# Minibinder variants against a bacterial cupin type-1 domain-containing protein

The binder covered a patch of strands, loops and short helical turns on its target, a bacterial cupin type-1 domain-containing protein. This surface mixed glycine- and proline-rich stretches with nonpolar and charged side chains. The starting design, a 91-residue helical minibinder, met it mainly through helix 4, with further contacts from helices 1 and 3.

Target sequence: MKKYVCSRCIALLVAFSALAATQSPKGATYITEEQVKAINASPGVDRQIVSVDIGKLNEAVGIIHRGPTGAPAAAAAGRGAAAAPAAAAQPCGEQATTPPAGGTPGGISHDHQTETYVIISGGGTLVTGGHIVNGRKSAPDSDVTKVLNGPSCSGIIAGNDVVKRMVKAGDIVIIPATVPHGWTDITDHVDYLSVRPDPDRVLPAGYVNPIIKK

Starting binder sequence: GDDEEVDLSDIAEDLEELSSLKNIRAMLIKQFGVDASEVNKLFREAKKDKLAGIEHIREVVKKAGGVDSMARAQLEQYLDVLQSVVQYRQQ

Predicted structure:
Amino acid sequence: MKKYVCSRCIALLVAFSALAATQSPKGATYITEEQVKAINASPGVDRQIVSVDIGKLNEAVGIIHRGPTGAPAAAAAGRGAAAAPAAAAQPCGEQATTPPAGGTPGGISHDHQTETYVIISGGGTLVTGGHIVNGRKSAPDSDVTKVLNGPSCSGIIAGNDVVKRMVKAGDIVIIPATVPHGWTDITDHVDYLSVRPDPDRVLPAGYVNPIIKK
Amino acid sequence: GDDEEVDLSDIAEDLEELSSLKNIRAMLIKQFGVDASEVNKLFREAKKDKLAGIEHIREVVKKAGGVDSMARAQLEQYLDVLQSVVQYRQQ
């Protein structure tokens, strides 16, 4: 009565070894300050530097630059009627006819991706937690969904459990998947790295930003 | 004329929007290869109706060929965030 010794068990052993060898990381990946600065000088806000297969998941690193947040445009009241957004965007989060007072617009959450922010210069107020109101889901066929953050929801951050904290160079913030986050009160700028554990392997392993690619 | 560069300070309500619009313009020209006169048309539309302008830019970005998918993704996310900000302020 030898139920454990079958040809399938032997085949599983061989396949198991081959899979482990092909998915293991080969060594360290280095990103220099000069490379970060070169990419940070390019247009855009969020620029991916690399994505590396580290075995159980891909790990990506991006560099983000945000300029100052401005004074409210109270004197610009009555700007033209808002056009209805092009339809077809899936709603996400809470839907509200009256947007919440004191909410933080420009928030985002990622369904499956954690971000670790490492602030390298400047600062501002990081808003985290709560939930998204009047959100727009990233389209399934968009490159945001396919090669950057995976499924994401963009909208207004609101709720009783929202945390607003000033952060500065040297601070680190771990923002788990699903947690809304956004910025306010940037007086000059903020530059930060985002380290992104990528269990869904959205960004293909081996990505290197063209600016630093040979 | 259609070749005149739009003053983005006429569209932006604050420094964040202004910085955002400058970055979007630079990315459209440098990374997406959109002709400068077409970019000017997009921003003239955004001046008249910001949400409609954002959606038109999103469609240009979605349909652009030969563009690095990472660059497209970053601009798409940026447009999503900007749209949320504009919608909140126009309530």

All structures and outcomes here were computed from models of the interface, and none was measured. Each variant carried one or more swaps in the binder and was compared with the current lead, the best design up to that point.

## 1. S84L

With S84L, the binder likely ranked far below the current lead, the starting design. In helix 4, S84 had hydrogen-bonded to the backbone of target G106 and G155 and rested against G155. The variant could not be docked with confidence. Glycines let a helix approach closely, so leucine probably both crowded the site and removed a useful hydroxyl.

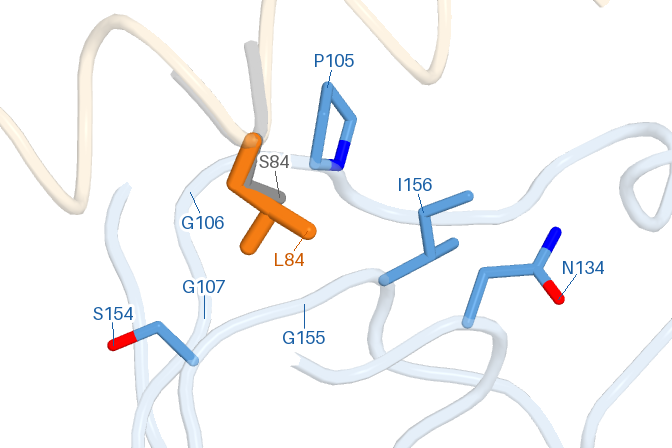
S84L laid onto the earlier pose near target G106 and G155, with the old side chain gray, the new one orange and target residues blue. Throughout, dashed lines are the polar contacts of just the one model drawn; the text follows the consensus of the predictions, so the two can differ.

## 2. D68E and R72N

By the model's reckoning, the D68E and R72N variant was a much weaker binder than the current lead. Binder D68, in a loop, had only grazed target Y207 and P210, while R72 in helix 4 lay against target D143 and formed a salt bridge with it. No reliable pose emerged. Neutral asparagine cannot supply that charge pair, a plausible cause, although the two swaps were not separated here.

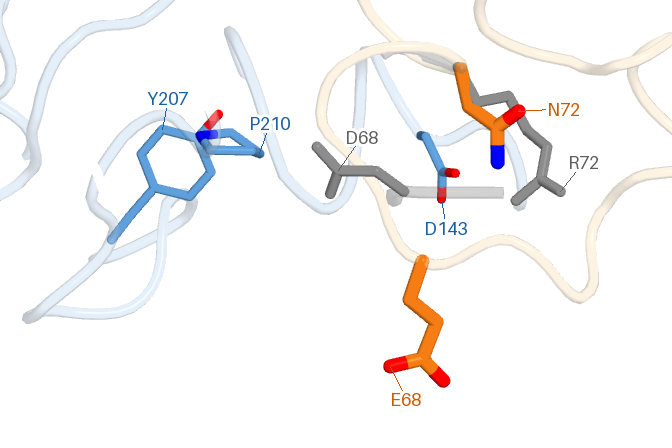
D68E and R72N laid onto the earlier pose, with target D143, Y207 and P210.

## 3. L15P and Q74P

Together, L15P and Q74P sharply weakened predicted affinity for the target. L15 in binder helix 1 had leaned on target P68. Q74 in helix 4 had hydrogen-bonded to the backbone of target D46 and touched D46, R47 and L148. The variant's placement was uncertain. Proline lacks the backbone NH that helical hydrogen bonding needs, so either swap could have distorted its helix as well as losing contacts.

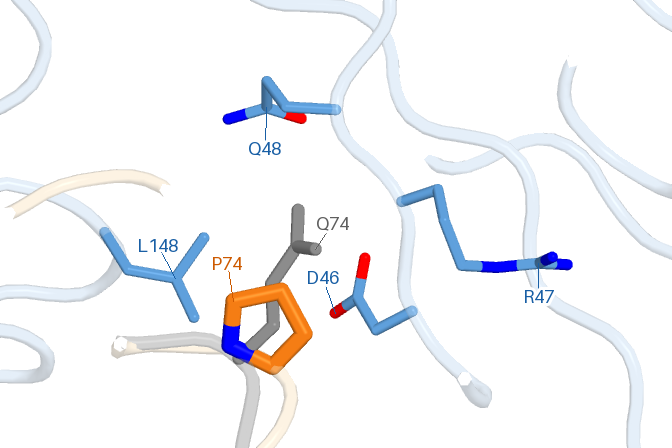
Q74P laid onto the earlier pose beside target D46, R47 and L148.

## 4. R58E

The R58E variant, set against the current lead, was predicted to be a far weaker binder. R58 in binder helix 3 had sat close to target R136, another positive charge. Glutamate might have been expected to turn repulsion into attraction, yet the model found no dependable pose. The contacts did not explain this. One possibility is that another acid upset the arrangement of binder E55 and D80, which already paired with target R136.

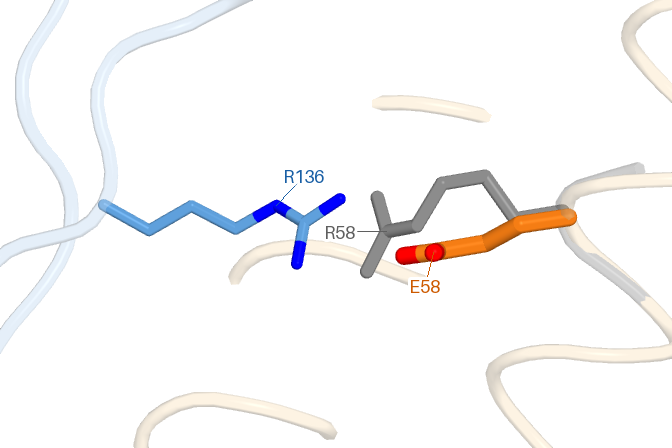
R58E laid onto the earlier pose next to target R136.

## 5. Q74L

With Q74L, the binder likely ranked below the current lead. Leucine kept roughly the bulk of glutamine but could not reproduce its side-chain hydrogen bond to the backbone of target D46, and the resulting pose was unreliable. Although nonpolar target L148 was nearby, this helix 4 position seemed to need a polar group to satisfy the target's backbone.

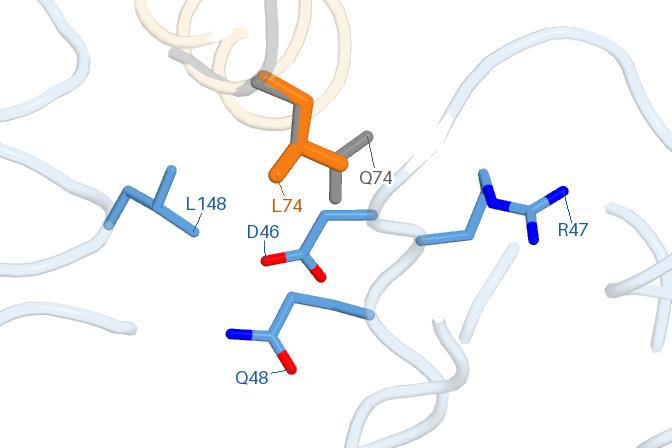
Q74L with target D46, R47, Q48 and L148.

## 6. R72L

By the model's reckoning, the R72L variant bound far more weakly than the current lead. The swap took away the salt bridge from helix 4 to target D143, and no convincing complex was obtained. Since position 72 changed alone this time, the result pointed to arginine itself. Neither leucine nor the earlier asparagine could offer the target's acid a positive partner.

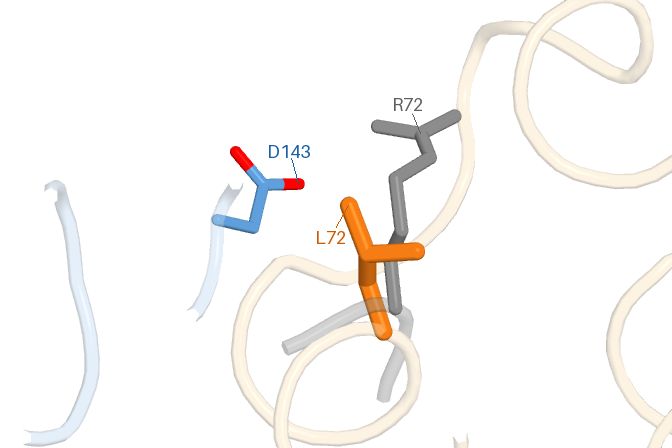
R72L laid onto the earlier pose opposite target D143.

## 7. R89N

R89N greatly improved predicted affinity, and this variant became the current lead. Neither arginine nor asparagine made steady contact with the target from this position near the end of helix 4. Elsewhere, binder D14 lost its contact with target G70. These contacts did not account for the gain, which may have come indirectly from the change in charge or in the helix end.

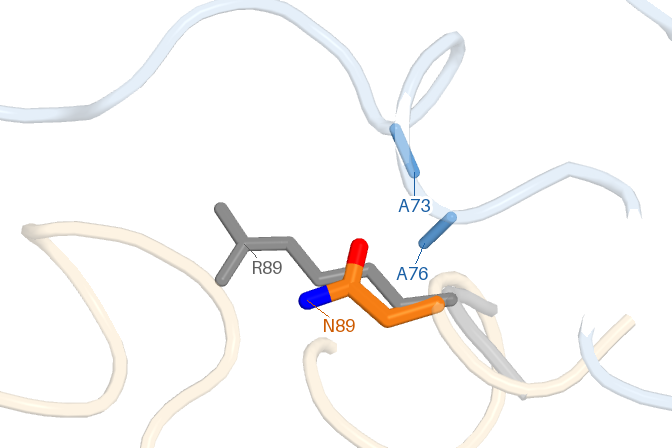
R89N with target A73 and A76.

## 8. D80W

The D80W variant, set against the current lead, which now carried R89N, was a much weaker binder in the model. D80 in helix 4 had formed a salt bridge with target R136. Tryptophan replaced that small acid with a large neutral ring, and the binder had no well-defined placement. Lost charge, added bulk or both could have been responsible.

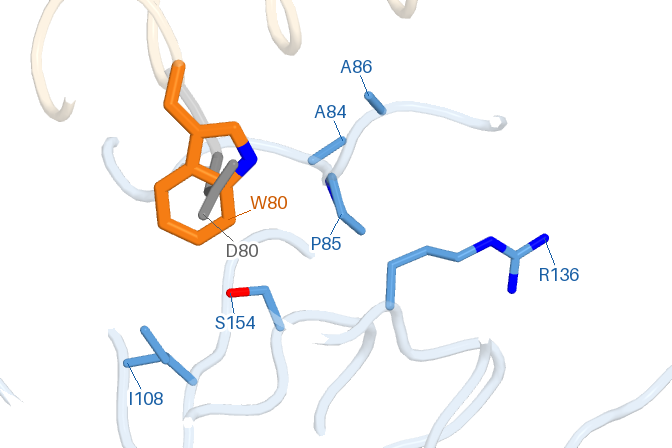
D80W with target I108, R136 and S154.

## 9. D80A

With D80A, the binder likely ranked far below the current lead. Its pose was again unresolved. Alanine is small and suits helices, so crowding was an unlikely cause. Both swaps at position 80 removed the carboxylate facing target R136, making the lost salt bridge the simplest shared explanation.

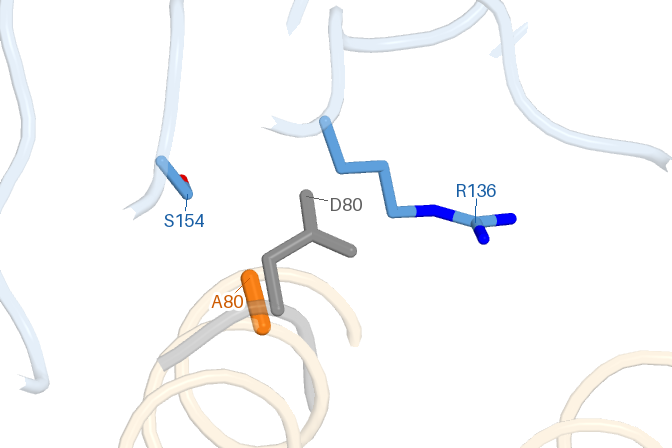
D80A laid onto the earlier pose near target R136 and S154.

## 10. Q74H

By the model's reckoning, the Q74H variant was about as good a binder as the current lead, and the swap was not carried forward. In the lead, Q74 touched target D46 and hydrogen-bonded to its backbone. Histidine preserved both interactions, added a hydrogen bond to the backbone of target Q48, and lay against R47, Q48 and L148. Meanwhile, binder Q83 lost its hydrogen bond to target R136. Unlike leucine, histidine could evidently fill the polar role, but its wider contacts brought no net predicted gain.

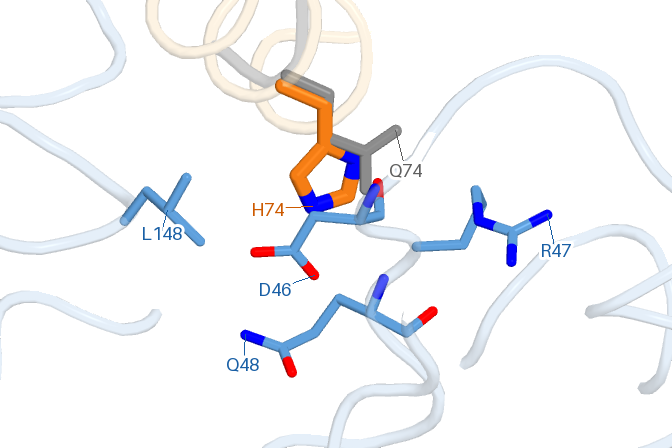
Q74H with target D46, R47, Q48 and L148.

## 11. R58Y and M70S

The pair R58Y and M70S greatly weakened predicted affinity. Binder R58 had been near target R136, and M70, early in helix 4, had nestled against target Q48, V147, P204 and Y207. The model could not place the variant confidently. Serine is too short and polar to cover that largely nonpolar patch. However, changing R58 alone had already been costly in the predictions, so the loss could not be assigned to M70S.

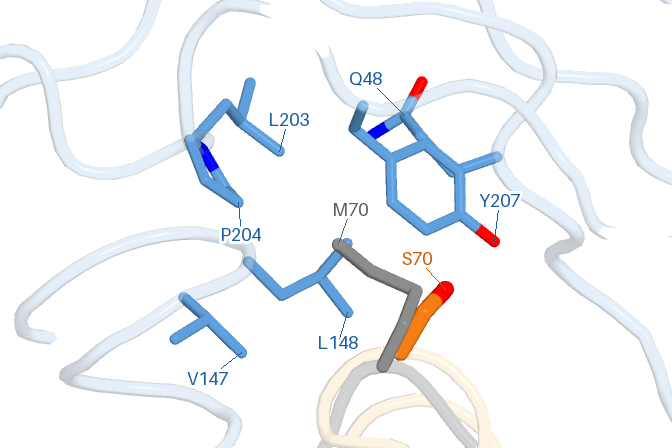
M70S laid onto the earlier pose among target Q48, V147, P204 and Y207.

## 12. S69Q and Y88M

The S69Q and Y88M variant, set against the current lead, was modelled as a far weaker binder. Near the start of helix 4, S69 had only brushed target D143 and V147. At the other end, Y88 had hydrogen-bonded to the backbone of target G103 and lain against P105 and I156. The variant adopted a different pose, with Q69 against target S154 and M88 making no lasting contact. Losing tyrosine's ring and hydroxyl may have released that end, though the longer side chain at 69 could also have driven the shift.

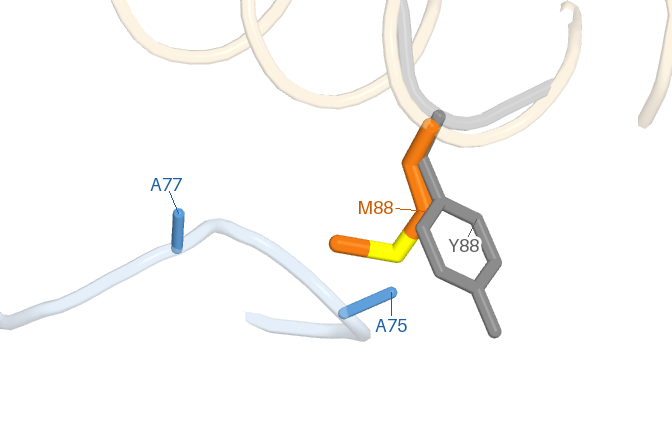
Y88M with the old binder laid onto the new pose, near target A75 and A77.

## 13. E16Q

With E16Q, the binder likely ranked above the current lead, and the variant took its place. E16 in helix 1 had rested on target T69. Glutamine kept that contact and regained a backbone-to-backbone hydrogen bond with target P68, which the starting design had also made. Because the bond did not involve the side chain, any help was probably indirect: a neutral amide of similar size may have let this segment settle against the target loop.

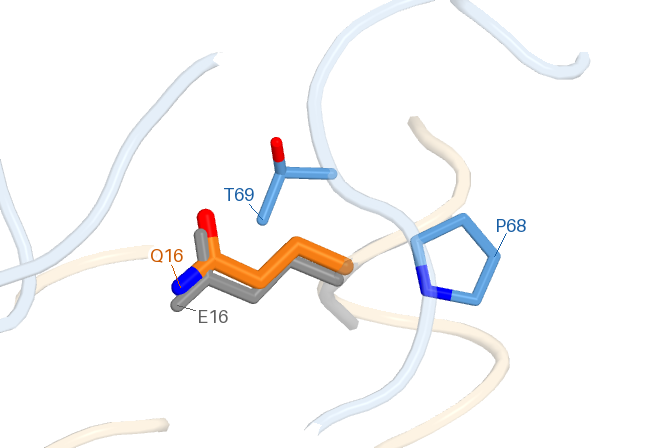
E16Q with target P68 and T69.

## 14. Q87E

By the model's reckoning, the Q87E variant was a far weaker binder than the current lead, which now held R89N and E16Q. Q87 in helix 4 had made no consistent target contact. Glutamate formed a new salt bridge with target R136, but binder E55 lost its own bridge to that arginine, and binder R58 no longer lay against it. The new acid seemed to compete for R136 and disrupt its contacts with helix 3.

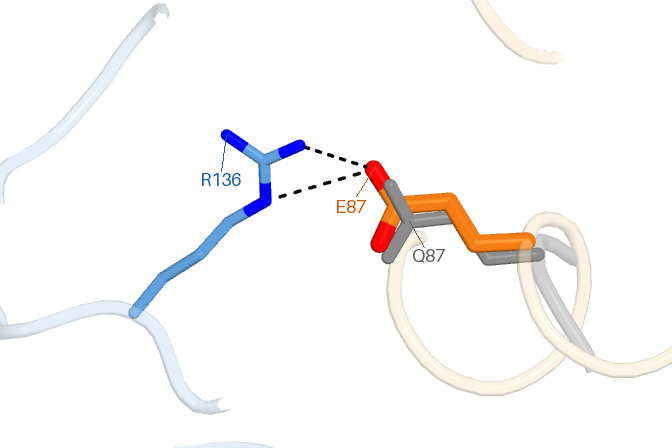
Q87E with target R136.

## 15. N23Q and Q74D

N23Q with Q74D improved predicted affinity, and both swaps were carried forward. In binder helix 1, N23 had scarcely reached target G44 and V45. The longer glutamine lay against both and hydrogen-bonded to the G44 backbone. In helix 4, Q74 had touched target D46 and R47 and bonded to the D46 backbone. Aspartate instead contacted target G44, V45 and D46, hydrogen-bonding to the backbone of V45 and D46. Binder Q31 also replaced M27 against target P43.

A carboxylate is a good acceptor for backbone NH groups, consistent with the apparent need for polarity at 74. Both swaps engaged the same target stretch, and neither was tested alone, so the credit belonged to the pair.

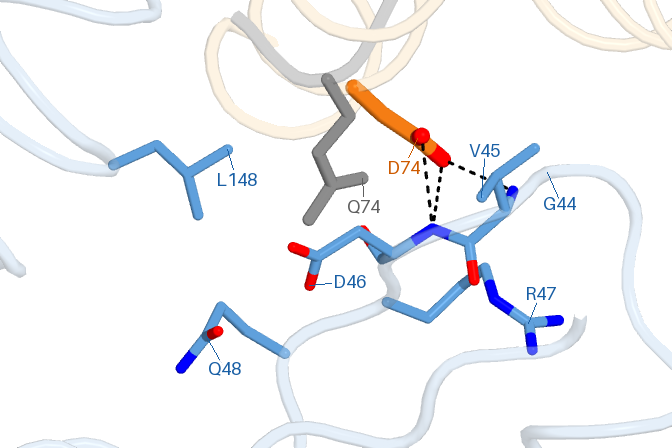
Q74D with target G44, V45, D46 and R47.

## The final design and what the target wants

The best design overall carried E16Q, N23Q, Q74D and R89N. It was predicted to bind far better than the starting design, with a confidently modelled interface.

Final binder sequence: GDDEEVDLSDIAEDLQELSSLKQIRAMLIKQFGVDASEVNKLFREAKKDKLAGIEHIREVVKKAGGVDSMARADLEQYLDVLQSVVQYNQQ

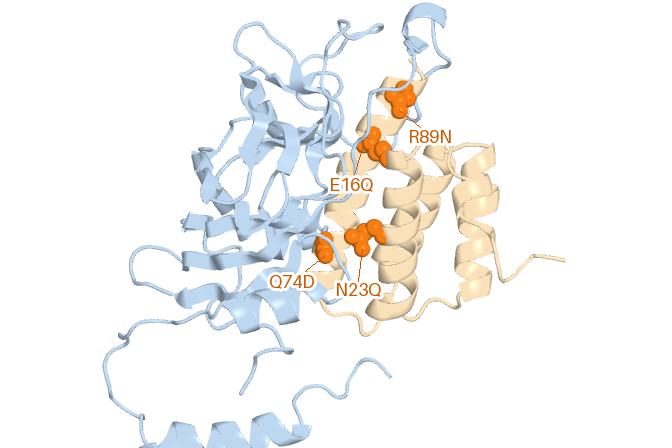
The whole final complex, with the target pale blue, the binder pale orange and side chains that differ from the start as orange spheres.

The predictions favored an interface carried by binder helix 4, with a positive side chain at 72 for target D143, an acid at 80 for target R136, and a small hydroxyl at 84 for the backbone of target G106 and G155. Position 74 suited a polar side chain able to bond to the backbone around target D46. The binder's nonpolar M70 and aromatic Y88 appeared worth keeping, though each was changed only in a pair. In helix 1, the predictions favored glutamine at 16, and at 23 in combination with D74. They also preferred asparagine to arginine at 89, for reasons that remained unclear.

The predictions argued against prolines in the contacting helices, leucine at 72, 74 or 84, and loss of the acid at 80. Around target R136, they favored leaving binder E55, R58 and D80 as they were: extra acids at 58 or 87 fared much worse, even when a new salt bridge formed.